A minibinder for a PqqD family protein

A tryptophan, preceded by a leucine and followed by an aspartate, marked the end of a helix in the target, a PqqD family protein from Actinomycetes. The site ran from there across a neighbouring helix to a strand and loop. Every structure and change in binding described here was predicted by computation, and none was measured.

The target sequence, possibly one domain of the protein, was: MRTTPAPGVTSRILENGHLELFVGDTGRRLQWGRVSAAVWIALRQHRGQCTAAADMLADLWDIDRINMRTEVEIRVDEWCDAGLMCRERD

The starting binder, of 81 residues, was: SNLQVAVIVNKKDIVSVLVEDGDKSSTYKLKADSKSDKISVKKKDTKEGTEYTIKFTTDKGEVTVKATAKDGDVIEIKVEN

Structure prediction before any mutation:
């Protein structure tokens, strides 16, 4: 599973560690928690490869890989449903 | 500046910094109160939580990141470059 940010969506990390997504077409700003911020950056670092991003985060947090894969999938589903992220076929 | 930083602290006091700088991606990892060629991490306990001062060197120079954690949760980050 490979993902990309939707066109016109930009991101920044706020001082409280939250992820802010900005939708340029609508001017919407949406906020997500610190786990989501790490997930978003990890996906960027791994070119949208969900399993690779999840496995890296599991190692960094020292947590179970299956649990982290689930956490990444939940967030990807939410972002895709909101039009903030797109799925691509491998 | 297009620098985006996430900070992860685990229960073994290992600090990881995920860095996005445009198209460049880096991850730095080091135990607190340690120093390596690429990164140093100092730890200070305060009333506000545990403050980590993280310094790492990029192509554009040294970056300092200050992160505050409470009960293992990073609650604040500041990037200085």
């Amino acid at each position: 599973m490979r993902t990309t940010p939707a066109p016109g969506v930009t991101s920044r990390i706020l001082e409280n560690g939250h992820l802010e997504l900005f939708v340029g077409d609508t001017g919407r700003r949406l906020q997500w928690g610190r786990v989501s911020a790490a997930v978003w950056i990890a996906l960027r670092q791994h070119r949208g490869q969900c399993t690779a991003a999840a496995d890296m985060l599991a190692d960094l947090w020292d947590i179970d890989r299956i649990n982290m894969r689930t956490e990444v999938e939940i967030r990807v589903d939410e972002w895709c449903d909101a039009g903030l992220m797109c799925r691509e076929r491998d | 500046s297009n620098l985006q930083v996430a900070v992860i602290v685990n229960k073994k006091d290992i600090v990881s910094v995920l860095v996005e700088d445009g198209d460049k991606s880096s991850t730095y990892k080091l135990k607190a109160d340690s120093k390596s060629d690429k990164i140093s991490v100092k730890k200070k306990d305060t009333k506000e939580g545990t403050e980590y001062t993280i310094k790492f060197t990029t192509d554009k120079g040294e970056v300092t990141v200050k992160a505050t954690a409470k009960d293992g949760d990073v609650i604040e980050i500041k990037v200085e470059n």

The binder presented several strands to the site. Its Ile8 lay against the target's Leu60 and Trp61, its Leu18 sat among mostly nonpolar helix residues, and its Lys12 and Asp73 formed salt bridges with the target's Asp62 and Arg34, respectively. Each design substituted binder residues in the best design so far and was compared with it.

Changing valine 5 to alanine was predicted to be very harmful. This first-strand valine had only grazed the target's Ile13 and Ile41, yet the variant could not be placed reliably. Valine favors strands more than alanine does, so it may have supported the binder's own structure.

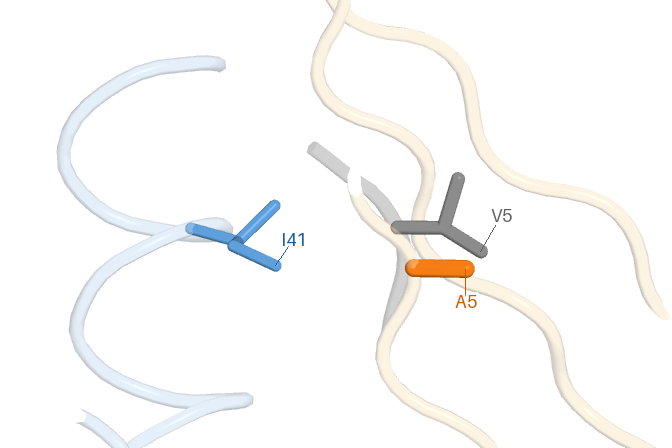
Valine 5 to alanine beside the target's Ile41, with the old side chain gray, the new one orange and target residues blue. Each close-up shows one of several predicted models, with close polar atoms joined by dashes; the text goes by what most predictions agree on, which may be fewer bonds.

With asparagine 10 to tryptophan, the modelled interaction became much weaker. The asparagine had hydrogen-bonded to the backbone of the target's Leu60 and rested against Trp61 and Asp62. No dependable complex emerged, perhaps because a bulky indole could not replace a small amide at this helix end.

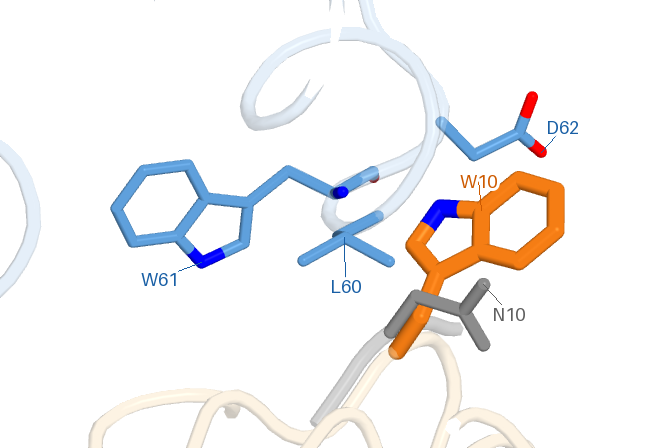
Asparagine 10 to tryptophan, overlaid on the earlier pose, with the target's Leu60, Trp61 and Asp62.

Alanine 6 to phenylalanine, together with serine 26 to threonine, was expected to hurt badly. Ala6 had met the target's Ala38, and Ser26 had made a backbone hydrogen bond to Gln45. The new arrangement was uncertain. A ring may have crowded the close alanine pairing, though neither substitution was tested alone.

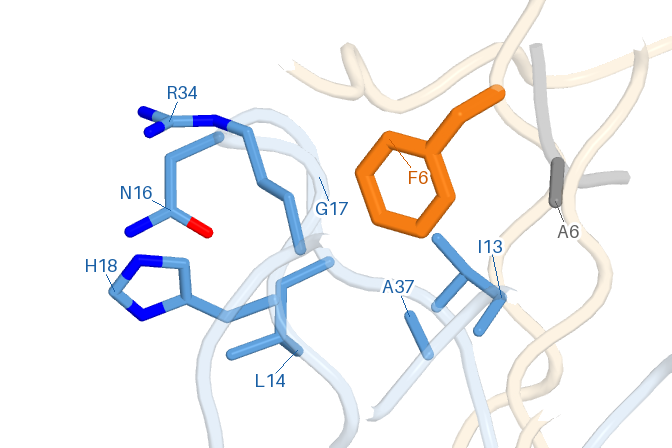
Alanine 6 to phenylalanine, overlaid on the earlier pose, near the target's Ile13, Gly17, Arg34 and Ala37.

Valine 74 to tryptophan had a strongly negative predicted effect and left the binder's position unresolved. The valine, in the eighth strand, had bonded to the target's Arg34 through its backbone, which tryptophan could also do in principle, so that contact did not explain the result.

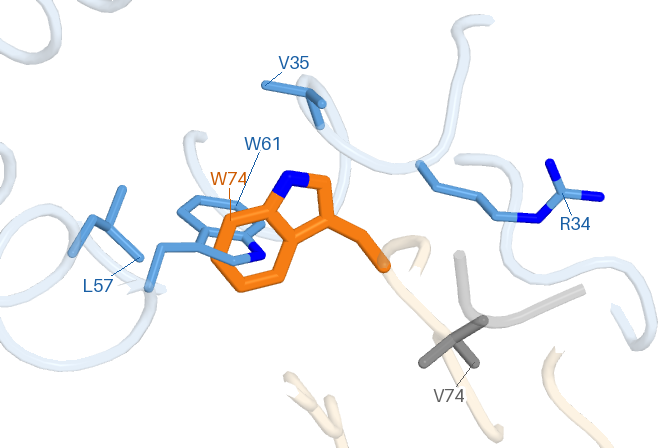
Valine 74 to tryptophan, overlaid on the earlier pose, with the target's Arg34, Val35, Leu57 and Trp61.

The pairing of leucine 18 to phenylalanine with valine 19 to leucine was far inferior by the score. In the second strand, Leu18 had nestled among the target's Ile41, Ala42, Gln45, Met56 and Leu60, while Val19 made a backbone hydrogen bond to Gln45. No convincing pose remained. The rigid ring may have fitted poorly, but either substitution could have been responsible.

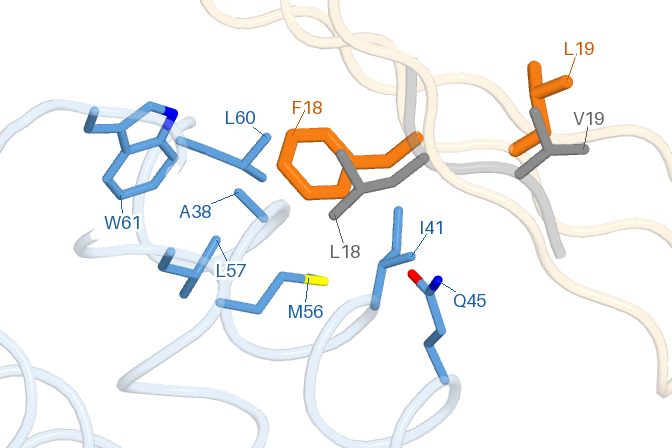
Leucine 18 to phenylalanine and valine 19 to leucine, near the target's Ile41, Gln45, Met56 and Leu60.

Glutamate 20 to asparagine and serine 25 to histidine together weakened the modelled interaction. Both original residues had leaned on the target's Gln45. His25 still did, whereas the shorter, neutral Asn20 only brushed Ile41, Arg44 and Gln45, which suggested a looser fit along this helix.

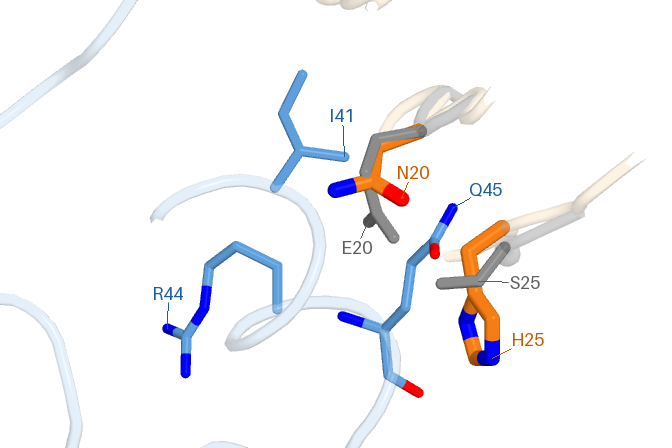
Glutamate 20 to asparagine and serine 25 to histidine, with the target's Ile41, Arg44 and Gln45.

Serine 16 to valine, combined with valine 74 to aspartate, was predicted to do considerable harm. Ser16 had touched the target's Leu60, and Val74 had bonded to Arg34. Although the new residues seemed chemically suited to those partners, the model found no reliable placement, and the two effects could not be separated.

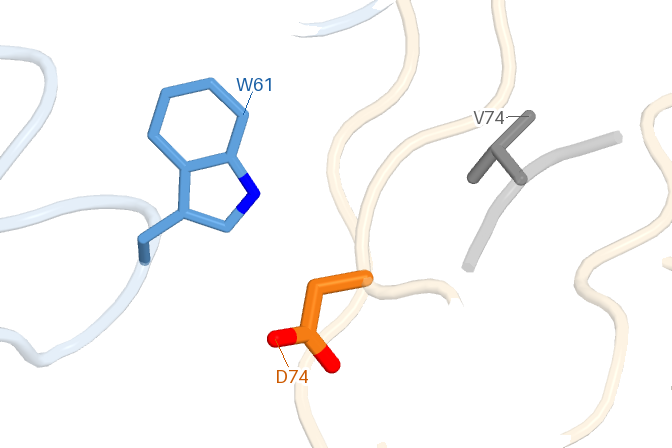
Valine 74 to aspartate, overlaid on the earlier pose, with the target's Trp61.

Valine 74 to methionine was also expected to hurt greatly. The side chain stayed nonpolar, but the pose that had held the backbone against the target's Arg34 became uncertain. Greasiness alone was apparently insufficient here.

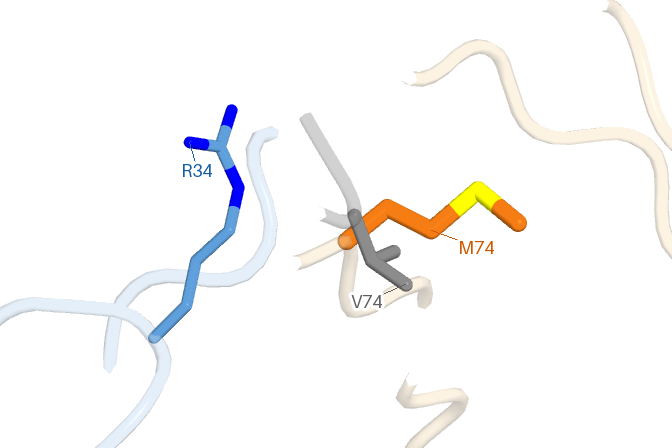
Valine 74 to methionine beside the target's Arg34.

For leucine 18 to valine with valine 74 to asparagine, the predicted effect was sharply negative, with no trustworthy complex. Valine at 18 may have been too short to fill the space between the target's Ile41 and Met56. Every replacement at 74 had also removed a compact, branched residue, which possibly kept that strand in shape beside Arg34.

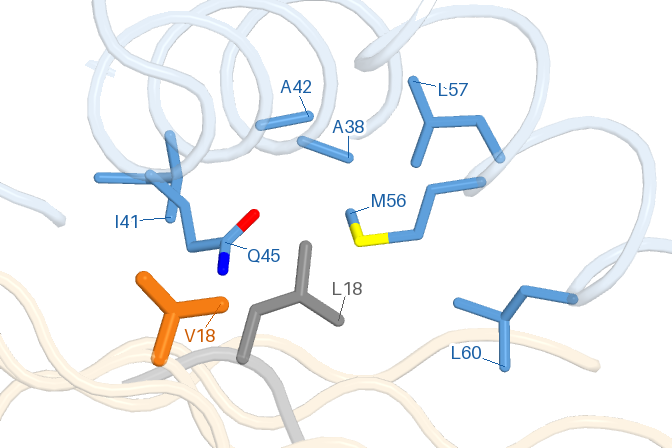
Leucine 18 to valine among the target's Ala38, Ile41, Met56 and Leu60.

Aspartate 73 to glutamate was predicted to be helpful, and this became the best design so far. Surprisingly, the salt bridge to the target's Arg34 dwindled to a marginal contact. The binder's Gln4 moved its hydrogen bonding from Ser11 to the Ile13 backbone, its Leu18 traded Leu60 for Ala38, and its Thr27 settled against Gln45. The gain may have come from this reseating, since the local contact did not account for it.

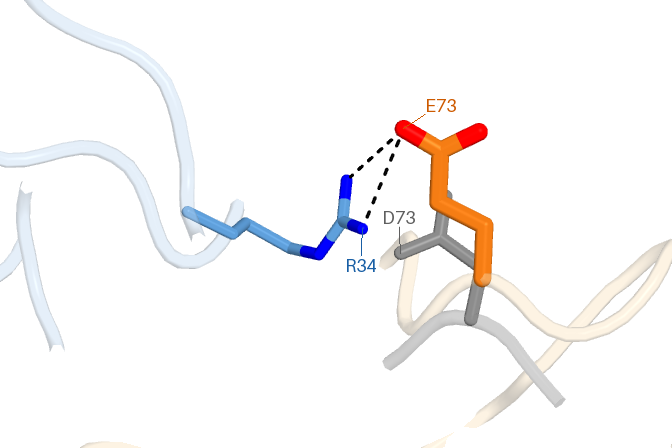
Aspartate 73 to glutamate beside the target's Arg34.

Glutamate 76 to lysine made the modelled interaction much weaker. Both side chains merely skimmed the target's Glu15 and Asn16, so the positive charge found no acidic partner. Farther away, the binder's Asn10 lost its hold on Trp61 and Asp62, and its Lys12 lost the salt bridge to Asp62. Those losses may have been the real cost.

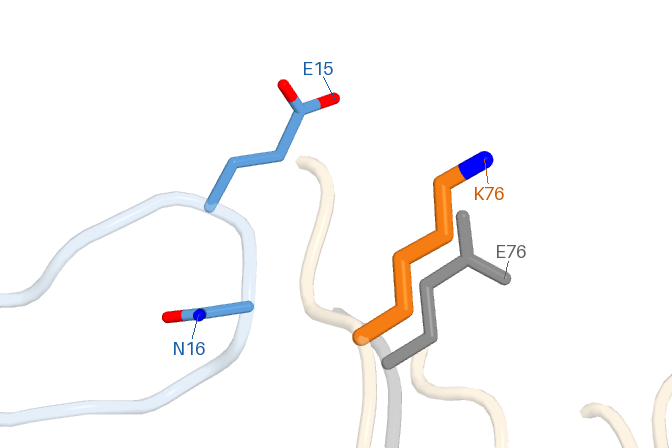
Glutamate 76 to lysine with the target's Glu15 and Asn16.

A design carrying valine 5 to phenylalanine and serine 16 to phenylalanine was far inferior by the score. Val5 had lightly touched the target's Ile13, and Ser16 had rested on Leu60. With both rings present the binder had no clear placement, and either could have disturbed the fit.

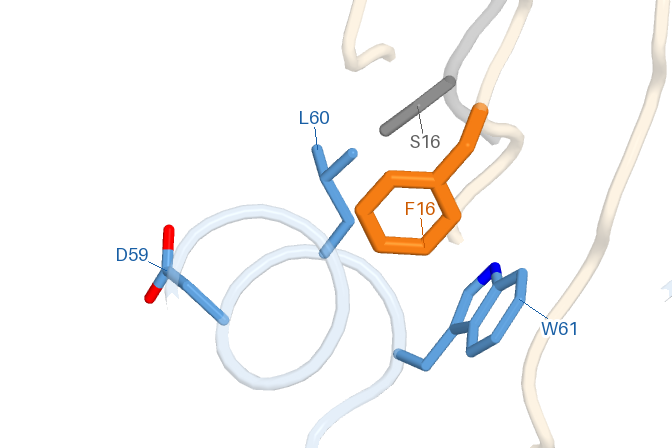
Serine 16 to phenylalanine near the target's Asp59, Leu60 and Trp61.

Glutamate 76 to tryptophan was predicted to be very harmful, leaving the pose in doubt. The glutamate's faint contacts with the target's Glu15 and Asn16 offered little explanation, although the lost charge or added bulk might have mattered.

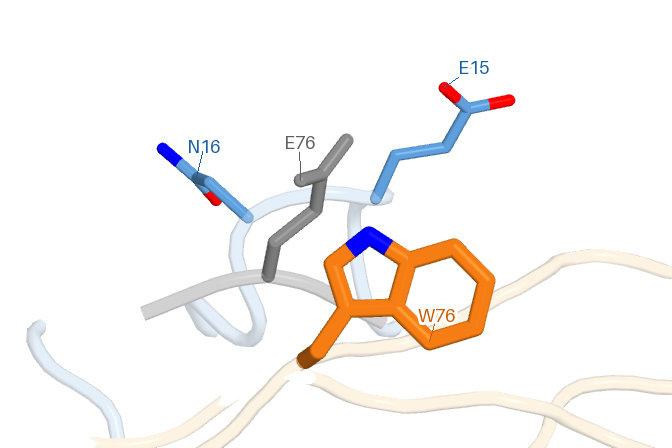
Glutamate 76 to tryptophan, overlaid on the earlier pose, with the target's Glu15 and Asn16.

Lysine 12 to asparagine was expected to hurt severely. This loop lysine had formed a salt bridge with the target's Asp62, whereas the short, neutral asparagine made no lasting contact. The binder's Asn10 also left Asp62, and its Glu76 drew near the like-charged Glu15. The bridge probably anchored this end of the interface.

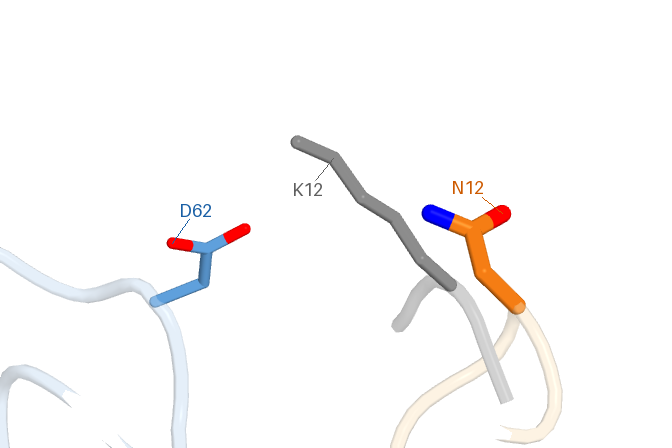
Lysine 12 to asparagine beside the target's Asp62.

With glutamine 4 to methionine, the modelled interaction grew stronger, and the substitution was carried forward. Gln4 had touched the target's Arg12 and hydrogen-bonded to the Ile13 backbone. Methionine gave up that bond but lay along Ser11, Arg12, Ile13 and Ile41, where its flexible, nonpolar chain likely suited the isoleucines. The binder's Ser25 and Ser26 also gained hydrogen bonds to Gln45, although its Ile8 and Leu18 slipped off Ala38.

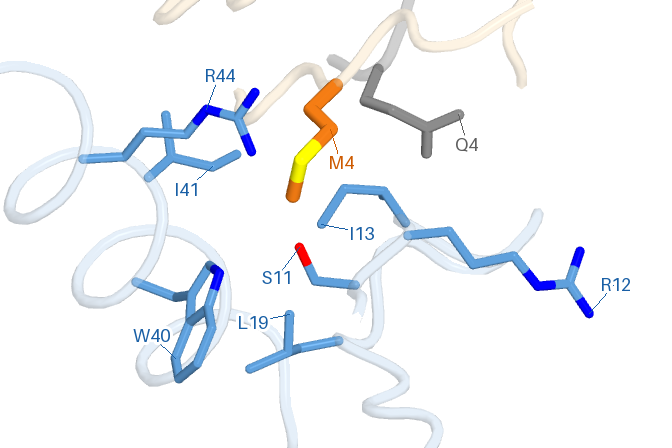
Glutamine 4 to methionine among the target's Ser11, Arg12, Ile13 and Ile41.

Glutamate 20 to aspartate plus glutamate 76 to proline had a large negative predicted effect. Asp20 kept the glutamate's salt bridge to the target's Arg44 and added a backbone hydrogen bond. Pro76 pressed against Ile13, Gly17, Arg34 and Ala37, where glutamate had only grazed Asn16 and Arg34. However, the binder's Ala6 lost Ala38, and its Asn10 lost Trp61 and Asp62. Proline may have distorted the strand, though its effect was not isolated.

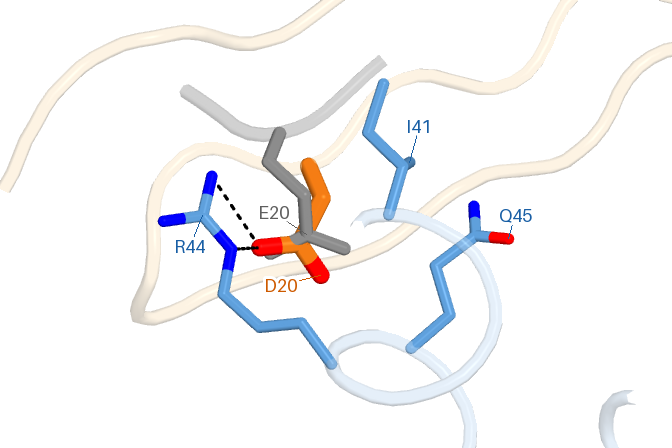
Glutamate 20 to aspartate with the target's Ile41, Arg44 and Gln45.

Valine 5 to leucine, alongside leucine 18 to tyrosine, greatly weakened the modelled interaction. Val5 had skimmed the target's Ile13 and Ile41, and Leu18 had sat against Ile41, Ala42, Gln45 and Met56. No credible pose resulted. A polar-tipped ring may have suited that mostly nonpolar patch poorly, but the other substitution also removed a strand-favoring valine.

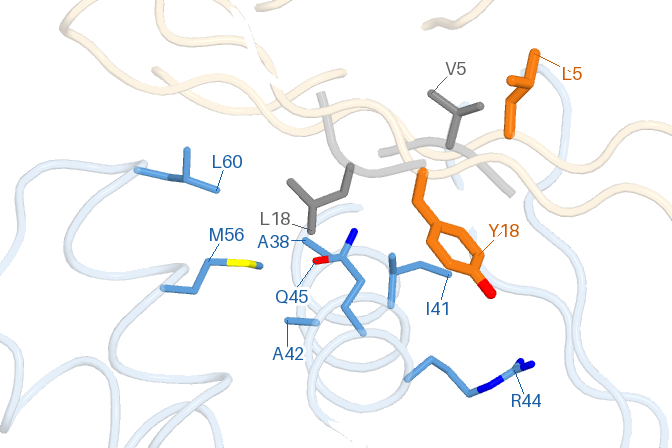
Leucine 18 to tyrosine and valine 5 to leucine, near the target's Ile41, Ala42, Gln45 and Met56.

Glutamate 76 to aspartate with isoleucine 77 to valine was superior by the score, and both were kept. Asp76 formed a salt bridge with the target's Arg34, which glutamate had hardly reached. Val77 retained the isoleucine's contact with Gly17 and added Asn16 and Arg34, while the binder's Ile8 regained Ala38. The shorter side chains perhaps let the strand sit closer, with the credit belonging to the pair.

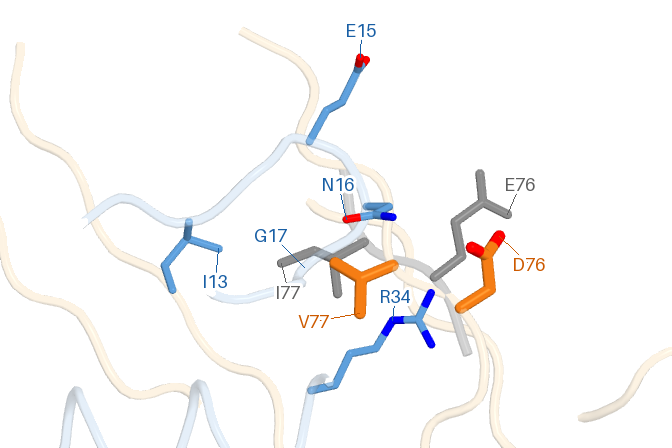
Isoleucine 77 to valine and glutamate 76 to aspartate, near the target's Asn16, Gly17 and Arg34.

The best design overall carried Met4, Glu73, Asp76 and Val77. It was far superior to the start by the score, and its interface was predicted with confidence.

Its sequence was: SNLMVAVIVNKKDIVSVLVEDGDKSSTYKLKADSKSDKISVKKKDTKEGTEYTIKFTTDKGEVTVKATAKDGEVIDVKVEN

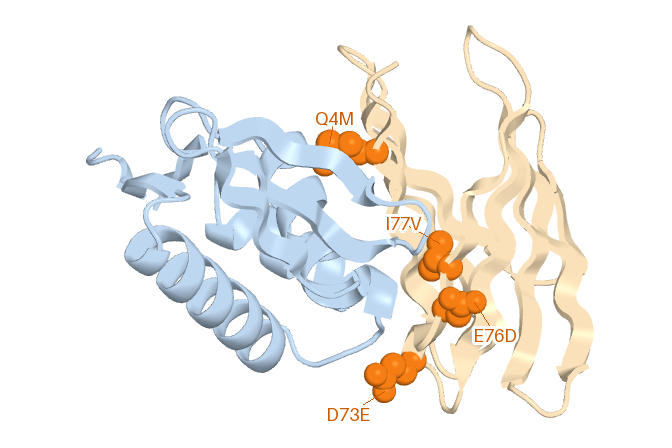
The final complex, with the target pale blue, the binder pale orange and the side chains that differ from the start as orange spheres.

For this target, the predictions favored aliphatic binder residues at the centre: methionine at 4 against Ile13 and Ile41, alanine at 6 against Ala38, isoleucine at 8 against Leu60 and Trp61, and leucine at 18 against Ile41 and Met56. Around these, they favored complementary charges, with binder Lys12 facing Asp62, Glu20 facing Arg44 and Asp76 facing Arg34. Small polar residues suited the rim, with binder Asn10 beside Trp61 and Asp62, and Ser25, Ser26 and Thr27 hydrogen-bonding to Gln45. Valine at 77 fitted the target's loop around Gly17.

The predictions argued against removing the charge at binder position 12 or replacing the valines at 5 and 74, despite their modest contacts. Every design that introduced an aromatic residue was predicted to bind less well, although several carried a second substitution that could have shared the blame.